# A nanobody interface on restriction endonuclease subunit S

The nanobody covered a largely hydrophobic surface of bacterial restriction endonuclease subunit S, formed by an aromatic-rich helix, the loop preceding it and segments near both ends of the chain. All structures and outcomes described here came from computation, so each verdict reflects a predicted interface and not a measured affinity.

Target sequence: MWVRLEDIFHLQAGRFISASEIYGEYKEGLYPCYGGNGLRGFVKTYNREGKFPIIGRQGALCGNINFAEGKFYSTEHAVVVETFSNTDTLWANYFLIQLNLNQYATATAQPGLAVNKINDVLIPLPH

Starting nanobody: EVQLVESGGGLVQTGGSLRLSCTASGSLDIFIFMGWYRQVPGTQYELVAGIINGRNKVYEDSVKGRFTISRDNAKNTLYLQMNSLKPEDTGMYYCAGFLVSLRSMSWGQGTQVTVSS

Folding the sequences together gives this model.
């Protein structure tokens, strides 16, 4: 039996932020900023708070998984993974890593992974 | 509704071993993920070990090489073999399984593991 990844997790991409607003190194008062290739740097604002796996969906490391904790900023190329019914997200990080999502990325000079394609990834159930 | 019941906890000395069992009221094959979590009171839960899709085993770094997760489908039972126990392994251990049909995690009531120095 097969289910789609969207049956297991709710996936939400973040919002654009200008490269000029992203600092290369941590300083007190800044928050992690996640993009298509994972951690991009640090920014003065945040748009998420909690414990979430993040799927990067653009660039050489497309399909990468980072686990964000606390206050952070997710760009439009970083997909925040939420569990339903406010259940634990720790297992979600392990689950997503073993999927090797890079295999679903476009085979181009600038790899990309659309959110609807991630949602449609088929997962075999035991039996 | 599937119930999960843990057993096998107890008091053990540093370096000792315990085997935890988690018996389900039905087939384990309904869980896309099953795992063992632990908590020291006043702290956050941590995932100790898990089985993804009944196949892929994952372990938290601090237990890797010491703990082994396994399951027996005929007995509807998930196991955690804990060897070389340390005082920092002390905590309440919970069995949990994720049900796609309910989009939620089912939890056991927990079994206490206490490792004395």

Residues were numbered sequentially along each chain, not by an antibody scheme. Every mutation was in the binder, and each variant was compared with the template, the best design up to that point.

## CDR2 and its neighbors along the aromatic helix

Asn56 to Thr altered a CDR2 residue that hydrogen-bonded to target Gln98. Predicted binding was essentially unchanged, and the template was kept. Thr56 only grazed Gln98, while binder Asn53 gained a hydrogen bond to the backbone of target Pro124. The original bond thus appeared dispensable or replaceable.

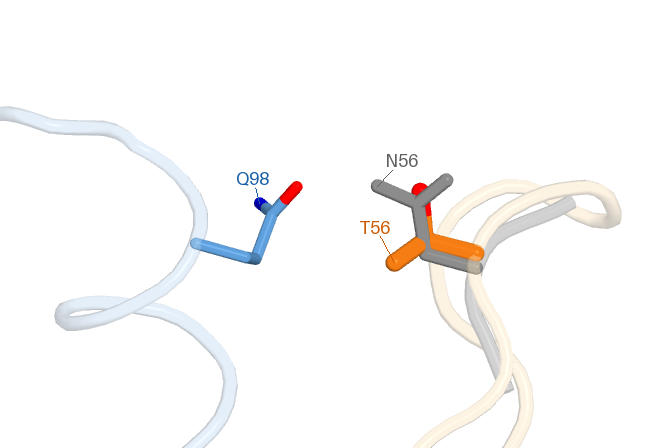
Asn56 to Thr beside target Gln98, with the old side chain in gray, the new one in orange and the target in blue. Here and below, any dashes link polar atoms that lie close in one sampled model; some don't hold up in repeat predictions, and the text doesn't count them.

Asp29 to Gly and Phe33 to Trp in CDR1 were combined with Asn53 to Arg in CDR2. Asp29 had rested against target Pro126 and His127, and Phe33 against Trp91, whereas Asn53 only brushed Ile123, Pro124 and Pro126. The set was computed to be neutral and was not retained. Arg53 met target Pro124 and hydrogen-bonded to Gln98 in place of binder Asn56, Trp33 stayed on Trp91, and Gly29 kept little contact. Gains and losses may have cancelled.

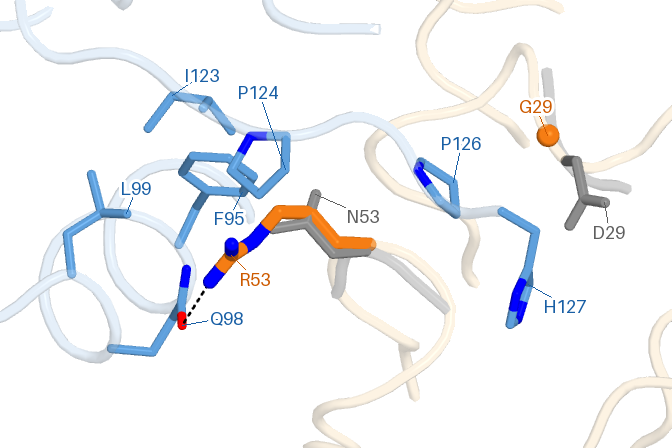
Asn53 to Arg and Asp29 to Gly, with target residues including Gln98, Pro124, Pro126 and His127.

Another variant joined Asn53 to Met, Asn56 to Phe and Leu102 to Ser. Asn53 had lightly touched the target's C-terminal segment and Asn56 had bonded to Gln98, while Leu102 in CDR3 had no stable partner. Together the mutations were predicted to improve binding, and all three entered the template. Met53 lay against target Phe95, Leu99, Ile123 and Pro124, Phe56 leaned on Gln98, and Ser102 skimmed Ser85. A flexible nonpolar side chain plausibly suited the hydrophobic patch around position 53, although its contribution was not isolated.

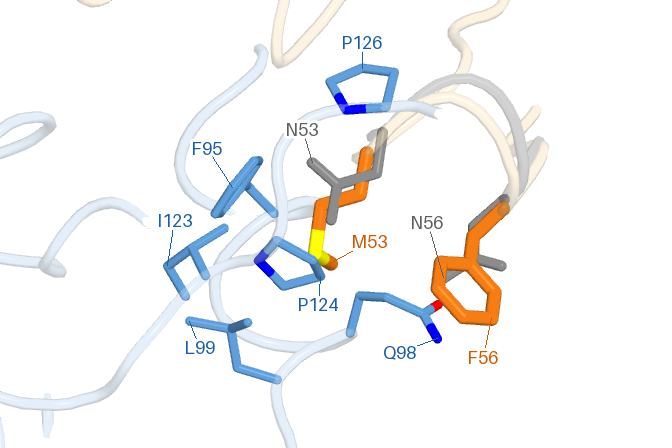
Asn53 to Met and Asn56 to Phe, with target Phe95, Gln98, Leu99, Ile123, Pro124 and Pro126.

Phe56 to Asn removed the ring lying on target Gln98 and restored the starting residue. This made no appreciable difference to predicted binding, so the template kept Phe56. Asn56 also contacted Gln98, though binder Ile32 lost target Ile123. The preceding gain therefore probably arose from Met53, Ser102 or both.

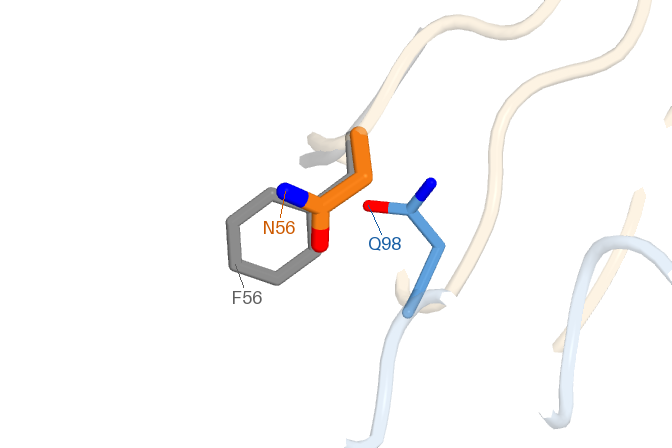
Phe56 to Asn next to target Gln98.

Val58 to Phe enlarged a CDR2 side chain that sat against target Tyr94. The mutation was computed to be favorable and was carried forward. Phe58 reached both Tyr94 and Trp91, while binder Ile52 lost contact with Gln98. The broad ring probably covered the aromatic face of the helix more fully than valine could.

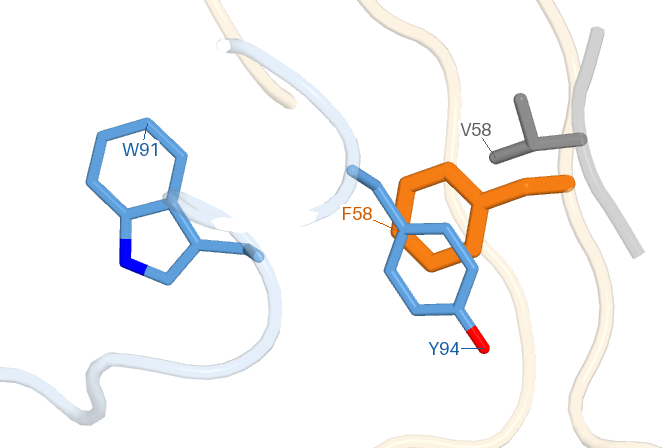
Val58 to Phe with target Trp91 and Tyr94.

Ile52 to Thr placed a smaller, polar residue where CDR2 met target Tyr94 and Phe95. It was predicted to impair binding and was discarded. Thr52 kept Phe95 and hydrogen-bonded to Gln98 but lost Tyr94, and the salt bridge from binder Arg103 to target Asp7 disappeared. New hydrogen bonding apparently did not repay these losses.

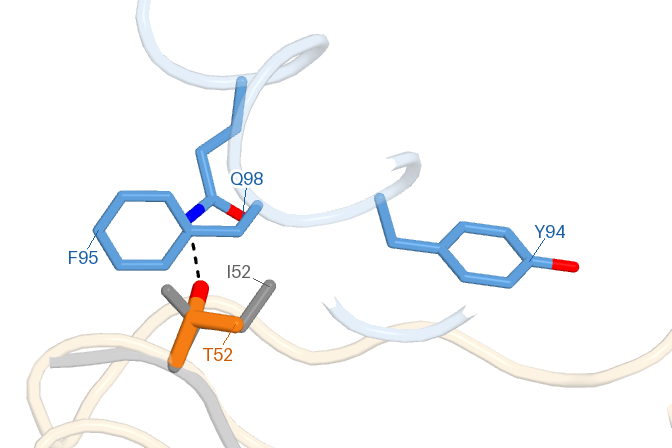
Ile52 to Thr with target Tyr94, Phe95 and Gln98.

## The helix face and the N-terminal patch

Phe31 to Trp, Phe56 to Pro and Val100 to Ala changed all three CDRs at once. Phe31 had grazed target Pro126, Phe56 had contacted Gln98, and Val100 had sat against Val3 and Asp7. The combination was computed to be strongly unfavorable, and the template stood. Neither Trp31 nor Pro56 held a lasting contact, and Ala100 only brushed target Ile8 and Leu125. Binder Ile32 and Met53 also lost Ile123, and Arg103 lost its salt bridge. Reduced packing or proline's backbone constraint could have been responsible, but this variant could not separate them.

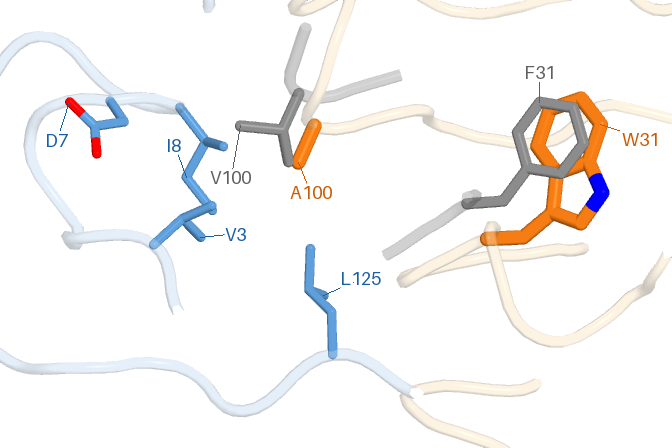
Val100 to Ala and Phe31 to Trp, with target Val3, Asp7, Ile8 and Leu125.

Phe58 to Arg exchanged the ring on target Trp91 and Tyr94 for a charged side chain. The exchange was predicted to impair binding, and Phe58 remained. Arg58 retained Tyr94 and hydrogen-bonded to Gln98, but no longer reached Trp91, and the Arg103 salt bridge was again absent. As at position 52, a polar bond seemed a poor substitute for nonpolar coverage of the helix.

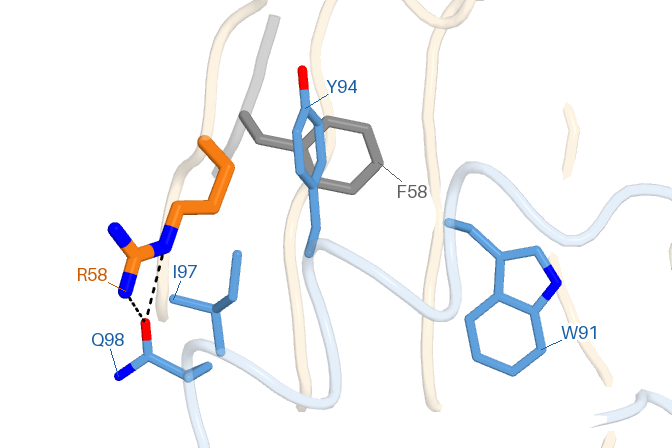
Phe58 to Arg with target Trp91, Tyr94, Ile97 and Gln98.

Phe33 to His, Phe58 to Leu and Val100 to Ile were introduced together. Both phenylalanines had touched target Trp91, Phe58 had also met Tyr94, and Val100 had contacted Val3 and Asp7. Predicted binding was severely impaired, and the variant was set aside. His33 stayed on Trp91, Leu58 touched only Tyr94, and Ile100 lay against Val3, Ile8 and Leu125. Binder Met105 lost Trp91, while Arg103 lost its salt bridge and its backbone hydrogen bond to target Ser85. Poorer enclosure of Trp91 was one possible cause, though no single mutation could be blamed.

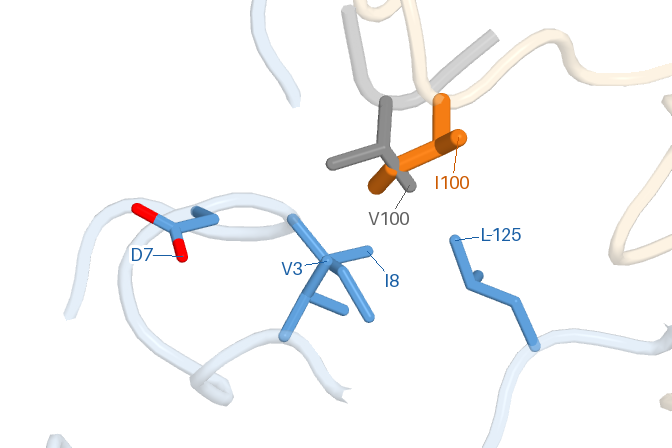
Val100 to Ile with target Val3, Asp7, Ile8 and Leu125.

Ile52 to Trp put a large aromatic residue at the position contacting target Tyr94 and Phe95. It was computed to be highly unfavorable and was not adopted. Trp52 kept both partners and added Trp91, but binder framework residue Leu47 lost target Leu90, and Val100 lost Asp7. The indole may have shifted the neighboring interface. Taken with the threonine result, this suggested a need for moderate size as well as hydrophobicity.

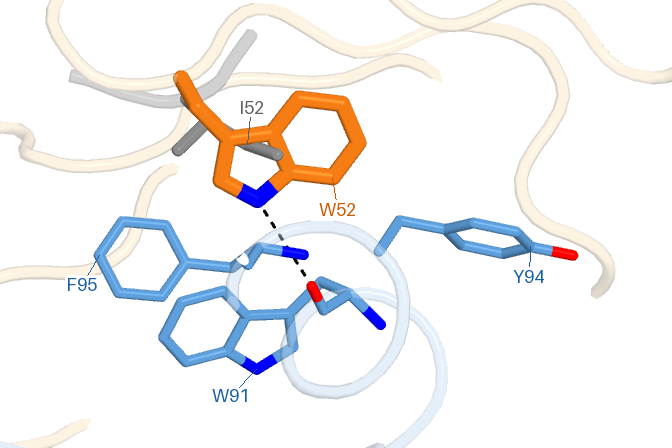
Ile52 to Trp with target Trp91, Tyr94 and Phe95.

Phe56 to Pro was then examined alone, again replacing the ring on target Gln98. This mutation was predicted to impair binding greatly, leaving the template unchanged. Pro56 had no persistent target contact. Because asparagine and even a scarcely engaged threonine had been tolerated here, distortion of the CDR2 backbone was a likelier cause than the missing contact. Proline may therefore also have accounted for much of the loss in the earlier combination containing it.

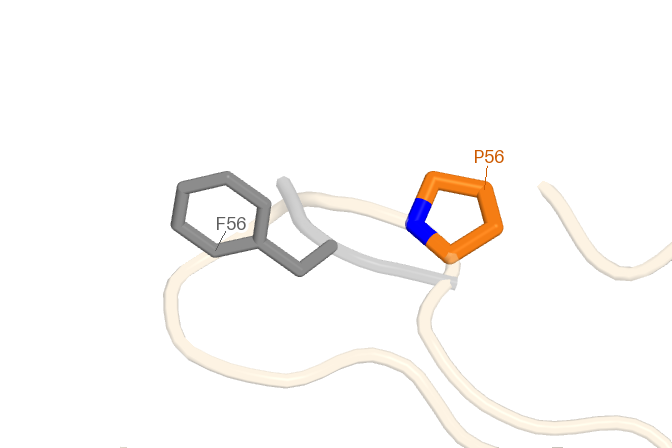
Phe56 to Pro, with the old binder superimposed on the new pose and no target residue near enough to be drawn.

## CDR1, CDR3 and the target's terminal segments

Asp29 to Asn removed a negative charge from the CDR1 residue resting on target Pro126 and His127. The change was computed to be favorable, and this variant became the template. Asn29 touched the same residues, so the contacts did not explain the gain. A neutral amide may have been less costly to shield from water than a carboxylate.

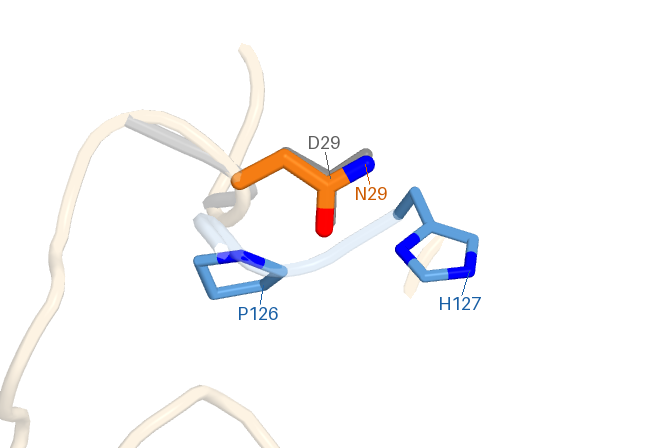
Asp29 to Asn beside target Pro126 and His127.

Arg103 to Thr shortened a CDR3 residue that formed a salt bridge with target Asp7, lay against Phe84 and hydrogen-bonded through its backbone to Ser85. Binding was predicted to be impaired, so Arg103 was kept. Thr103 preserved the Phe84 and Ser85 interactions but could not form the salt bridge, and binder Val100 also lost Asp7. This pointed to a useful role for the charge pair.

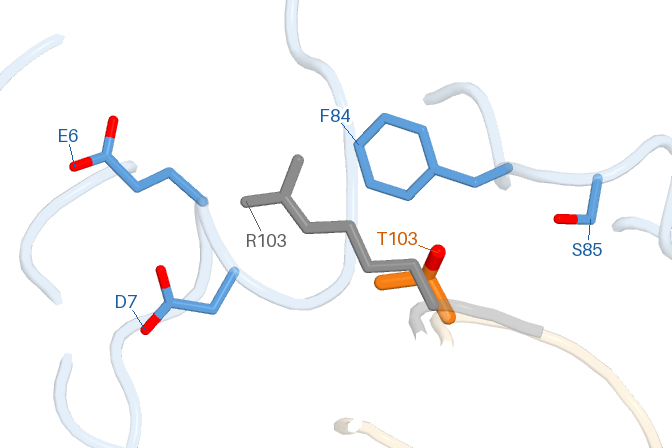
Arg103 to Thr with target Glu6, Asp7, Phe84 and Ser85.

Phe31 to Tyr and Ile32 to Leu were coupled with Phe58 to Leu. In the template, Phe31 skimmed target Pro126, Ile32 nestled among Ile8, Phe95, Ile123 and Leu125, and Phe58 contacted Tyr94. The set was computed to be strongly unfavorable and was dropped. Tyr31 remained peripheral, Leu32 lost Leu125, Leu58 stayed on Tyr94, and the Arg103 salt bridge disappeared. Leu58 had now appeared in two heavily penalized variants, which cast suspicion on losing the ring without isolating that effect.

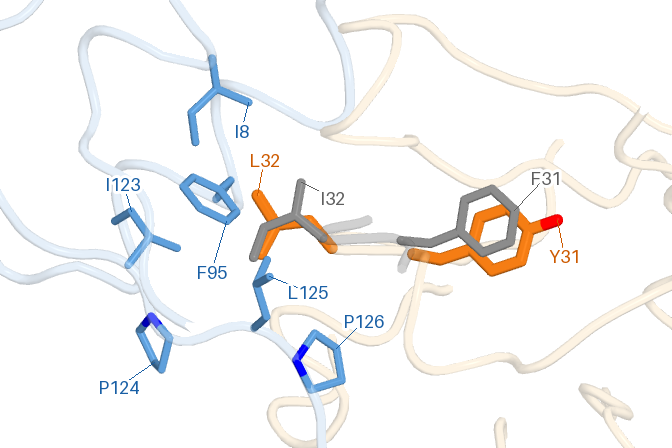
Ile32 to Leu and Phe31 to Tyr, with target residues including Ile8, Phe95, Ile123, Leu125 and Pro126.

Asn29 to Thr, Ile32 to His and Tyr59 to Asp made up another variant. Asn29 had touched target Pro126 and His127, Ile32 had occupied the hydrophobic cluster around Ile8 and Phe95, and Tyr59 in CDR2 had grazed Tyr94. The computed effect was neutral, and the template was retained. Thr29 kept His127 and Asp59 remained marginal, while His32 contacted Ile8 and Pro126 and hydrogen-bonded to the Pro124 backbone. Elsewhere, binder Met53 formed a main-chain hydrogen bond with target His127, binder Arg55 also reached His127, and binder Glu60 met Leu90. These additions may have offset the reduced hydrophobic packing at position 32.

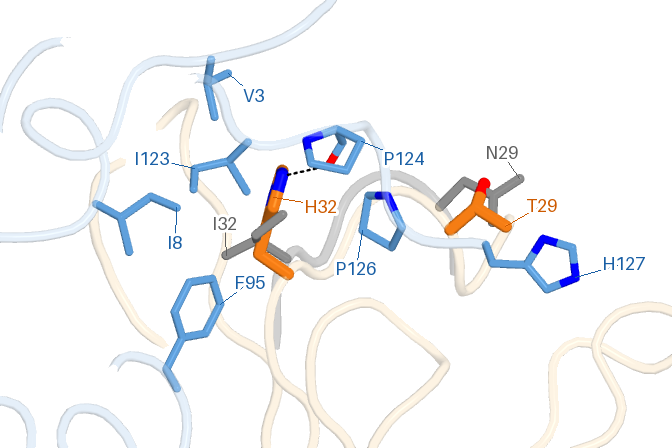
Ile32 to His and Asn29 to Thr, with target residues including Ile8, Phe95, Pro124, Pro126 and His127.

## The interface as a whole

The best design carried Asp29 to Asn, Asn53 to Met, Asn56 to Phe, Val58 to Phe and Leu102 to Ser. Together these mutations were predicted to improve binding greatly over the starting nanobody, and the interface was modelled with confidence.

Final sequence: EVQLVESGGGLVQTGGSLRLSCTASGSLNIFIFMGWYRQVPGTQYELVAGIIMGRFKFYEDSVKGRFTISRDNAKNTLYLQMNSLKPEDTGMYYCAGFLVSSRSMSWGQGTQVTVSS

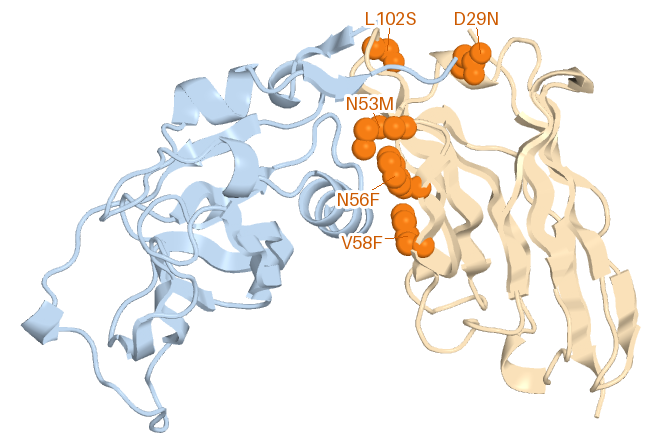
The final complex, with the target in pale blue, the binder in pale orange and side chains that differ from the start as orange spheres.

The predictions favored well-fitted hydrophobic coverage of target Trp91, Tyr94 and Phe95, supplied by binder Ile32, Phe33, Leu47, Ile52, Met53, Phe58, Phe98 and Met105. Single mutations supported a medium-sized aliphatic residue at position 52 and an aromatic ring at 58, although Phe58 retained only its Tyr94 contact in the final model. Methionine at 53 was supported only in company with Ser102.

Around this core, the models preferred neutral asparagine to aspartate at binder position 29, and a long, positively charged side chain at 103 facing target Asp7. Binder Val100 covered target Val3, and framework Tyr37 hydrogen-bonded to target Asp88, but neither was tested alone. Position 56 accepted polar or aromatic residues. The changes computed to be worth avoiding were proline at 56, threonine or tryptophan at 52, arginine and possibly leucine at 58, and removal of the charge at 103.